# Designing a minibinder for ureidoglycolate hydrolase

The target is ureidoglycolate hydrolase from Oscillospiraceae.

Target sequence: MKIIETITAESFAPYGKVLQFSGEKPDTCFEIIVTEEKSPWRLAMFRVKNTECLRLECHPTSLESFEPVRGTGILLAAAPETPHDYHAFLLDCPVCLHKGVWHNMVTLSAETIVKIAENLEVNSEFFELPSPIAAAVILKEEDK

Starting binder: MTISFDDLEELLGGYELVFQPILTEEEIERADEENPGFAQNQKDADEETDAILRAVRERYANR

Every structure and binding outcome here is a computed prediction, not a laboratory measurement.

## The binder's strand and first helix

Is binding to the target lower or higher after the binder substitutions p.Gly14Tyr/p.Glu16Asp?

Prediction: Much lower, so the starting design remains the current lead. Binder Gly14, in a loop, makes a backbone hydrogen bond with target Lys140, while Glu16, in the strand, pairs with target Ile138 and rests against Lys140. The mutant cannot be placed confidently. Losing glycine's flexibility or introducing aspartate, a poor strand former, could each upset this pairing.

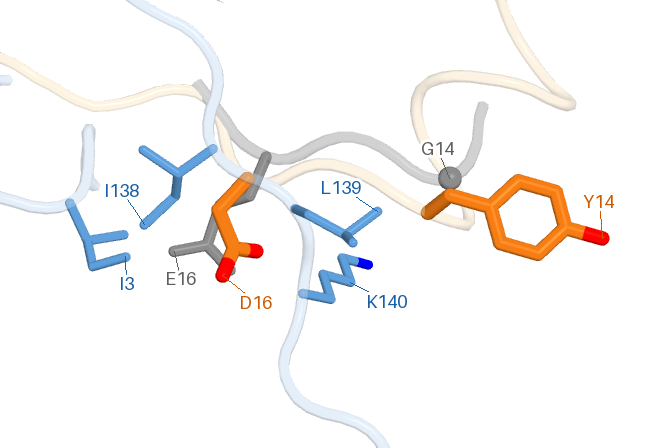
Binder p.Gly14Tyr/p.Glu16Asp near target Ile138, Leu139 and Lys140, with old side chains gray, new ones orange and target residues blue. Throughout, dashed lines are the polar contacts of just the one model drawn; the text counts only contacts that most of the models share.

Would p.Leu12Phe/p.Gln20Glu help or hurt the interaction?

Prediction: Hurt. Binder Leu12, in the first helix, only grazes target Val137. Gln20, in the strand, lies against target Met1 and Ala136 and makes a backbone hydrogen bond with Ala134. No reliable bound structure emerges. A charge may suit these nonpolar neighbours poorly, though the bulkier Phe12 could also be responsible.

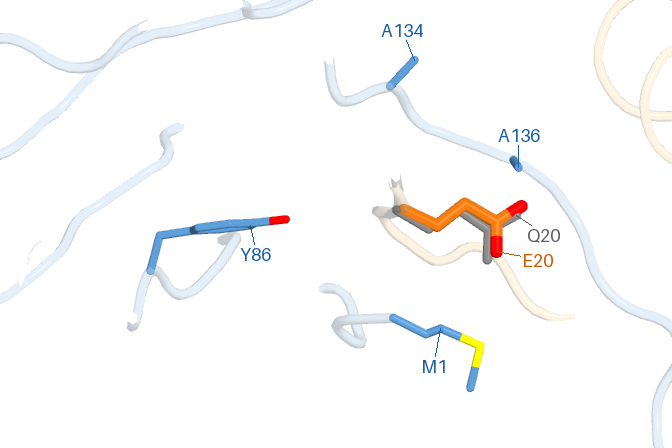
Binder p.Gln20Glu near target Met1, Tyr86, Ala134 and Ala136.

May I ask whether p.Phe5His/p.Leu17Phe is bad news for binding?

Prediction: No, neither good nor bad. In the binder's first helix, His5 keeps phenylalanine's contacts with target Thr6 and Leu90, loses Ile4 and adds a hydrogen bond to Thr6. In the strand, Phe17 retains leucine's contacts with target Ile4, Leu108 and Ala135 and also reaches Val137. With no net gain, neither is kept.

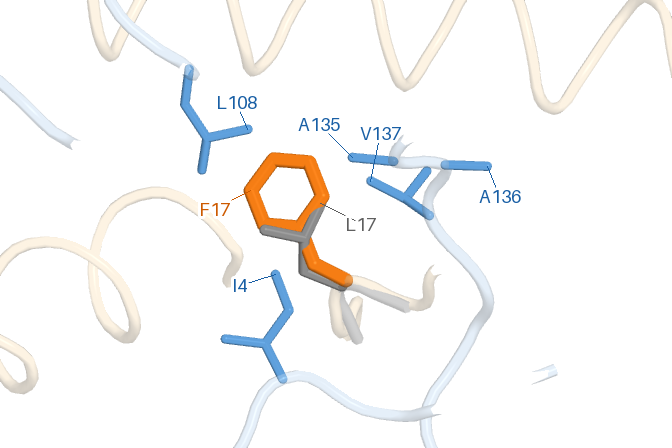
Binder p.Leu17Phe among target Ile4, Leu108, Ala135, Ala136 and Val137.

Would the p.Phe19Trp/p.Pro21Tyr mutant bind less well than the current lead?

Prediction: Yes, less well. Binder Phe19 reaches from the strand into a hydrophobic target pocket that includes Ile4, Ile74, Leu76, Ala88, Val106 and Ile133, and Pro21 rests on target Ile133. The mutant's position on the target is uncertain. Tryptophan may overfill the pocket, or tyrosine may crowd its rim.

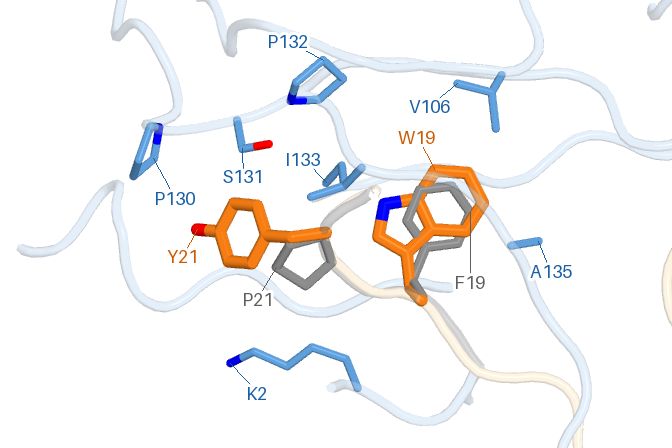
Binder p.Phe19Trp/p.Pro21Tyr near target Val106, Pro132, Ile133 and Ala135.

## The chain ends, third helix and neighbouring strand

Would p.Met1Leu/p.Arg63Glu disrupt binding?

Prediction: No, binding looks undisturbed, and the current lead stays. Binder Leu1 makes the same backbone hydrogen bonds with target Val69 and Gly71 as methionine. At the binder's other end, residue 63 only brushes target Arg70 with either charge, which probably explains why the reversal matters so little.

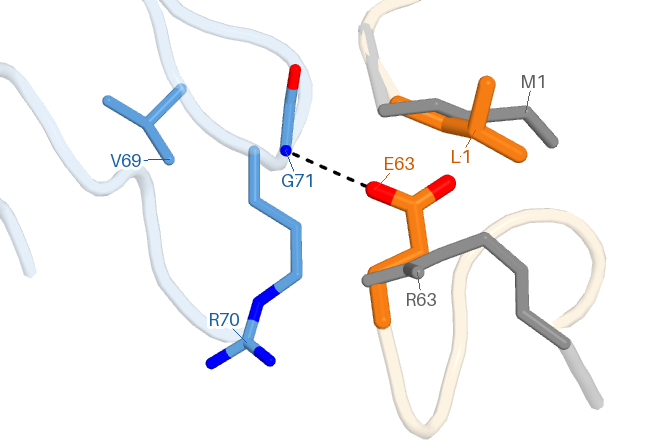
Binder p.Met1Leu/p.Arg63Glu beside target Val69, Arg70 and Gly71.

Is binding lower or higher after p.Gly13Val/p.Glu48Leu?

Prediction: Lower. Binder Gly13 grazes target Lys140, whereas valine makes no consistent contact. In the third helix, Leu48 touches target Val137 just as glutamate does. The contacts explain little, but the loop before the binder's strand may need a backbone shape that glycine adopts more easily.

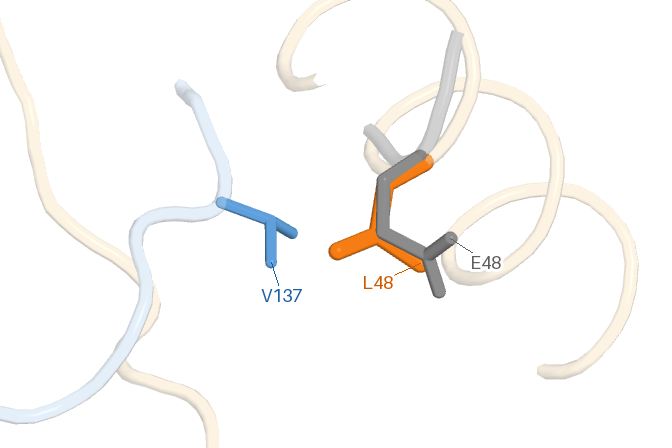
Binder p.Glu48Leu beside target Val137.

Would p.Phe5Leu/p.Tyr60Asp help or hurt the interaction?

Prediction: Neither, really, so both are set aside. Binder Leu5 keeps target Thr6 and Leu90 but loses Ile4. In the third helix, Tyr60 hardly reaches target Ser109, while Asp60 hydrogen bonds to both Thr72 and Ser109. Binder Met1, however, loses its backbone bonds to target Val69 and Gly71, so gains and losses may cancel.

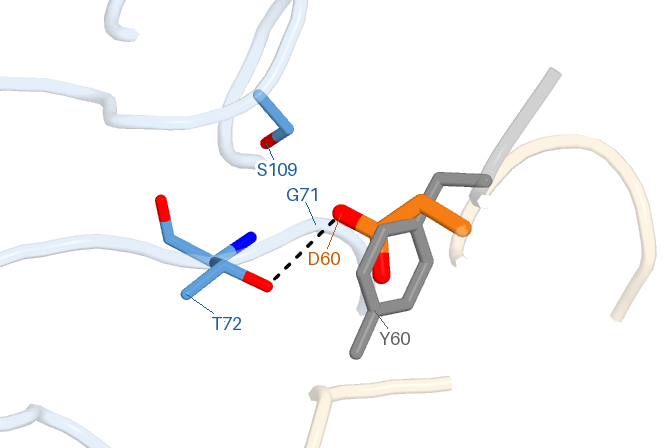
Binder p.Tyr60Asp near target Gly71, Thr72 and Ser109.

Is p.Phe19Met/p.Glu48Trp bad news for binding?

Prediction: No, nor is it good news, and the current lead is unchanged. Binder Met19 reaches all the same pocket residues as phenylalanine, suggesting that a flexible hydrophobic chain can replace the ring. Binder Trp48 gives up glutamate's contact with target Val137, which therefore seems dispensable.

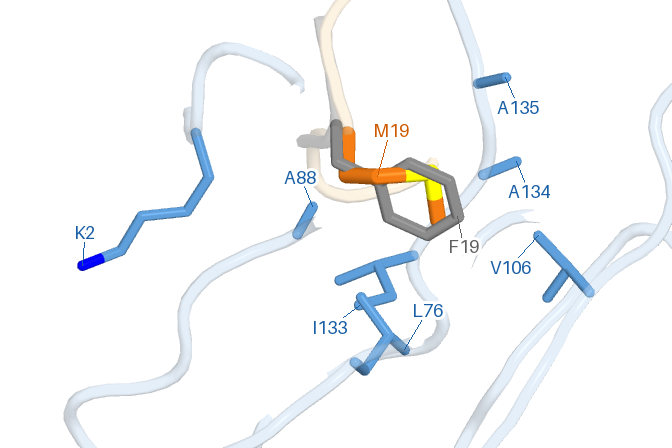
Binder p.Phe19Met among target Leu76, Ala88, Val106, Ile133 and Ala135.

Would the p.Thr49Val/p.Arg63Val mutant bind less well than the current lead?

Prediction: Yes, less well, and its bound position is uncertain. Binder Thr49, in the third helix, lies against target Ala136 and hydrogen bonds to the backbone of Val137. Valine has a similar shape but no hydroxyl. Since binder Arg63 is peripheral and tolerates glutamate, that missing hydroxyl is the likelier cause, though it is not tested alone.

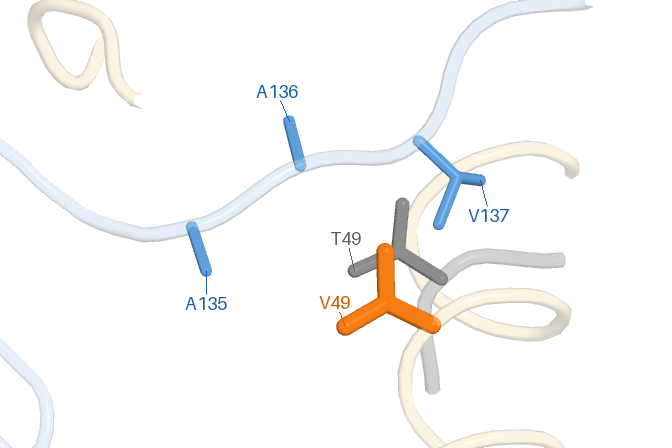
Binder p.Thr49Val beside target Ala135, Ala136 and Val137.

Would p.Gln20Val disrupt binding?

Prediction: No, binding looks undisturbed. Binder Val20 keeps the backbone bond with target Ala134 and the contact with Met1, but loses Ala136. Valine suits a strand, and the glutamine amide appears unnecessary. Without a gain, the substitution is not adopted here.

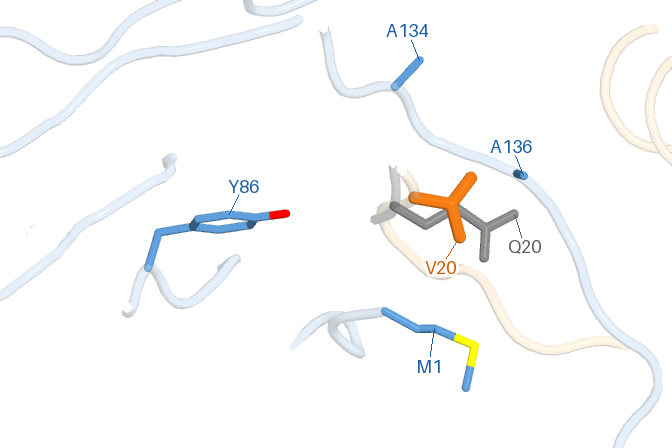
Binder p.Gln20Val near target Met1, Tyr86, Ala134 and Ala136.

Is binding lower or higher after p.Tyr60Ile?

Prediction: Higher, and this mutant becomes the current lead. Where tyrosine only skims target Ser109, binder Ile60 settles against Thr72. Binder Arg57 gains a hydrogen bond to the backbone of target Leu108, and binder Leu8 replaces Leu53 in touching that residue. A compact nonpolar side chain may let the third helix seat better.

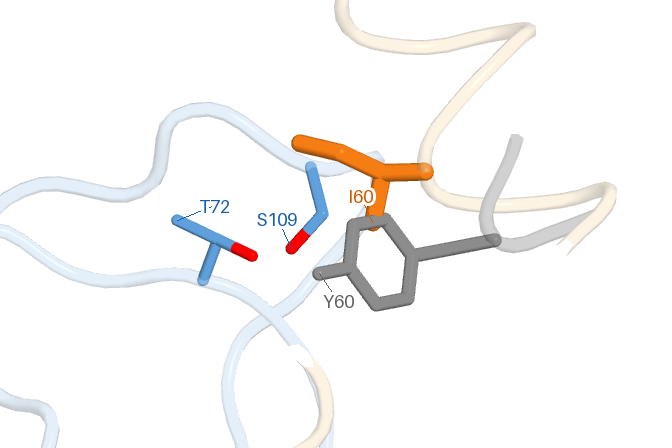
Binder p.Tyr60Ile near target Thr72 and Ser109.

## Contacts around target Leu108 and Val137

Would p.Glu16Lys/p.Leu17Phe help or hurt the interaction?

Prediction: Hurt, and badly. Both binder residues keep their backbone bonds. Lys16 adds contacts with target Ile138 and Lys140, and Phe17 with Ala136 and Val137. However, binder Leu8 and Arg57 lose their new hold on target Leu108. The ring, tolerated before, may fit this arrangement poorly, but the contacts neither separate the substitutions nor explain so large a drop.

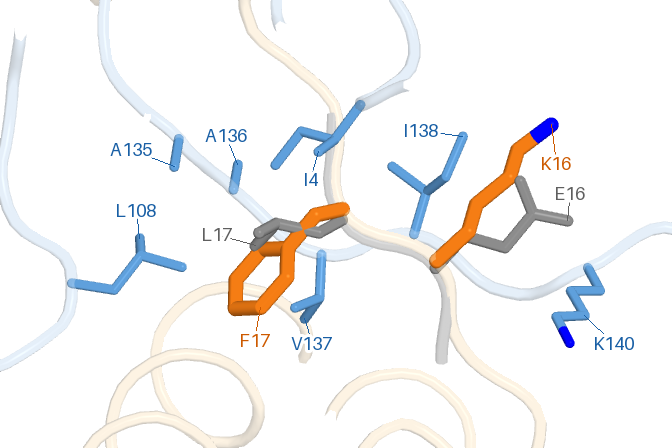
Binder p.Glu16Lys/p.Leu17Phe near target Ile4, Leu108, Val137, Ile138 and Lys140.

Might I ask whether p.Ile3Pro/p.Ile52Glu is bad news for binding?

Prediction: Yes, very bad news. Binder Pro3, in the opening loop, still touches target Thr72, and Glu52, in the third helix, still touches Val137. But binder Leu8, Leu17 and Thr49 lose contact with target Leu108, Ala135 and Ala136, respectively. A charge against nonpolar Val137 is plausibly costly, and proline may also constrain the loop.

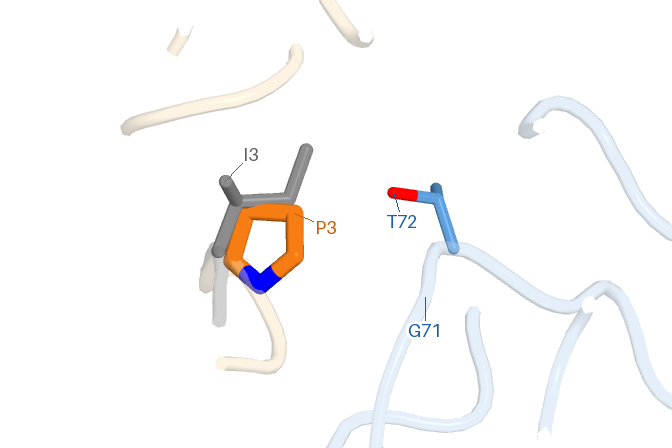
Binder p.Ile3Pro beside target Gly71 and Thr72.

## The binder's N-terminal region and strand

Would the p.Ser4Thr/p.Phe19Met mutant bind less well than the current lead?

Prediction: No, it would bind better, and both substitutions carry forward. Binder Thr4, like serine, only brushes target Leu90 and Asp92, and Met19 preserves the pocket contacts. Binder Val18 and Ile22 gain target Ile3 and Ile133, respectively, while Leu17 loses Ala135. The strand may settle more snugly, but neither substitution can take sole credit.

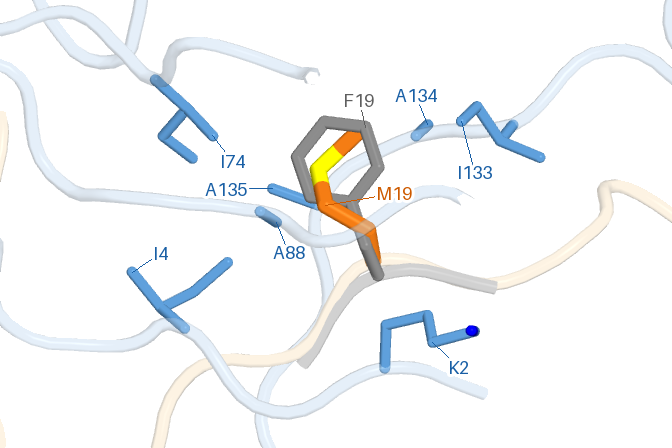
Binder p.Phe19Met among target Ile4, Ile74, Ala88, Ile133 and Ala135.

Would p.Met1Gly/p.Gln20Val disrupt binding?

Prediction: No, it enhances binding, making this the current lead. Binder Met1 has only a loose touch on target Val69, Arg70 and Gly71 in the preceding lead, whereas Gly1 forms a backbone bond with Gly71. Binder Val20 keeps all of glutamine's contacts. Valine alone was neutral in the starting design, so the gain may come from a more flexible terminus or from the combination.

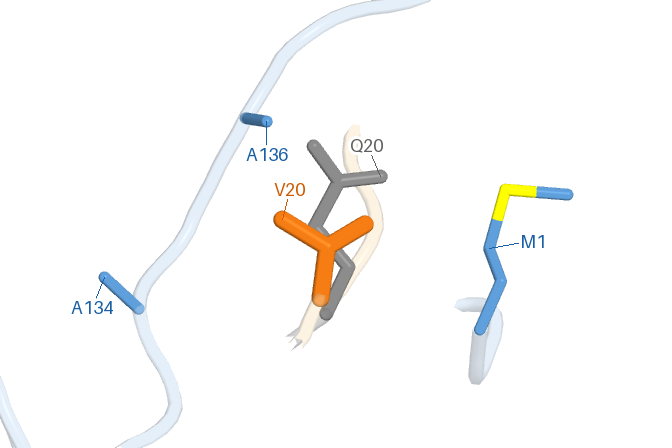
Binder p.Gln20Val near target Met1, Ala134 and Ala136.

Is binding lower or higher after p.Glu16Arg?

Prediction: Neither; essentially the same, so glutamate stays. Binder Arg16 keeps the backbone bond with target Ile138 but loses the packing against Ile138 and Lys140. Backbone pairing seems to matter more here than charge, so positive charge alone is unlikely to explain the Lys16 mutant's decline.

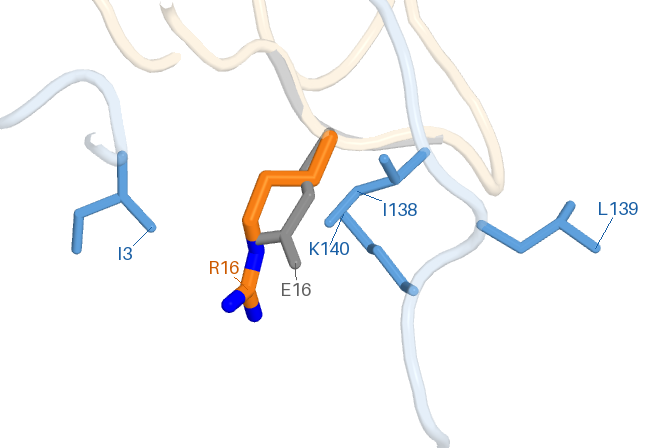
Binder p.Glu16Arg near target Ile3, Ile138, Leu139 and Lys140.

Would p.Phe5Tyr/p.Glu16Arg help or hurt the interaction?

Prediction: Neither, really, and the current lead stands. Binder Tyr5 retains phenylalanine's contacts with target Ile4, Glu5, Thr6, Leu90 and Asp92 and adds a hydrogen bond to the Ile4 backbone. Binder Arg16 behaves as before. The new bond may merely repay the cost of taking a hydroxyl out of water.

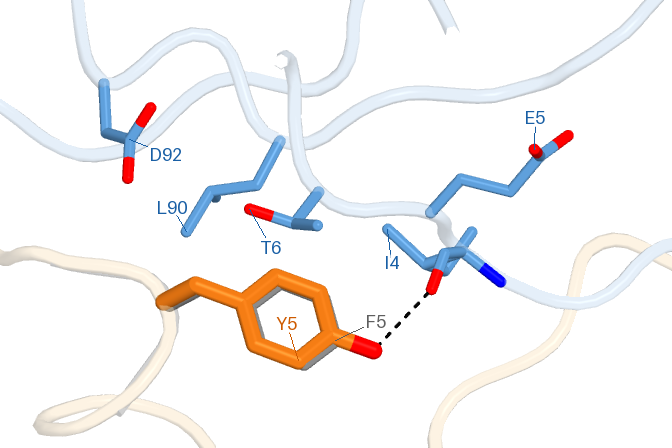
Binder p.Phe5Tyr among target Ile4, Glu5, Thr6, Leu90 and Asp92.

Is p.Gly13Asp/p.Met19Leu bad news for binding?

Prediction: Yes, it is bad news. Binder Asp13 loses glycine's light touch on target Lys140, although binder Glu9 gains a salt bridge there. Binder Leu19 picks up target Ala88 but loses Val106, Ile133 and Ala134, and Leu17 loses its backbone bond with target Ile4. Branched leucine may fit the pocket poorly, and replacing Gly13 may again strain the loop.

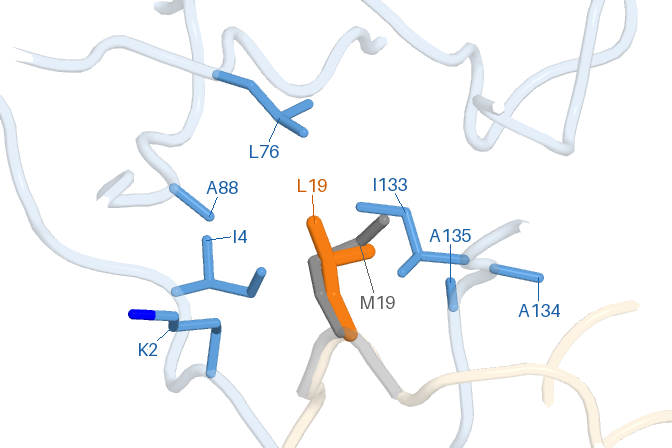
Binder p.Met19Leu among target Ile4, Leu76, Ala88, Ile133 and Ala134.

Would the p.Thr2Val mutant bind less well than the current lead?

Prediction: No, about as well, so threonine stays. Binder Val2, in the opening loop, keeps target Pro68 and Arg70 and also touches Val69 and Asp92. The two side chains are similar in shape, and the hydroxyl appears unimportant here.

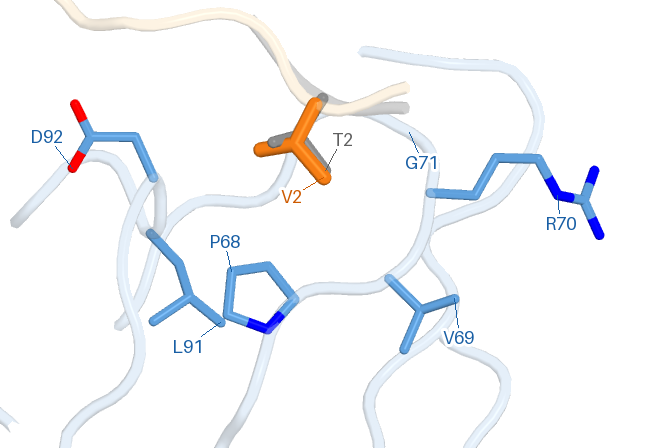
Binder p.Thr2Val near target Pro68, Val69, Arg70 and Asp92.

## What this target wants from a binder

The best design carries p.Met1Gly/p.Ser4Thr/p.Phe19Met/p.Gln20Val/p.Tyr60Ile. It is predicted to bind far better than the starting design, with a confidently modelled interface.

Final binder: GTITFDDLEELLGGYELVMVPILTEEEIERADEENPGFAQNQKDADEETDAILRAVRERIANR

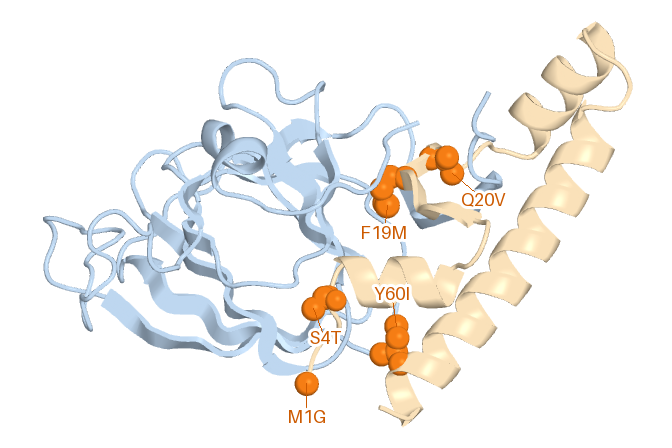
The final complex, with the target pale blue, the binder pale orange and the changed side chains as orange spheres.

The predictions favor a binder strand that pairs on both sides: residues 17 and 19 with target Ile4 and Lys2, and residues 14, 16, 18, 20 and 22 with the target stretch from Lys140 back to Pro132. Nonpolar side chains line this strand, with Leu17 against target Leu108, Val18 and Val20 over Ala136, and methionine or phenylalanine at 19 in the hydrophobic pocket.

In the binder's third helix, the predictions favor the hydroxyl of Thr49, nonpolar Ile52 against target Val137 and compact Ile60 against target Thr72. Isoleucine at 60 is the only improvement traced to a single substitution. The best design has glycine at binder position 1, while positions 2, 5 and 63 tolerate some variety, and extra hydrogen bonds or contacts do not guarantee a predicted gain.

The predictions argue against replacing binder Gly13, Gly14 or Thr49, placing tryptophan or leucine at 19, introducing glutamate at 20 or 52, or combining Lys16 with Phe17. Each warning comes from paired substitutions, so the partner may share the blame.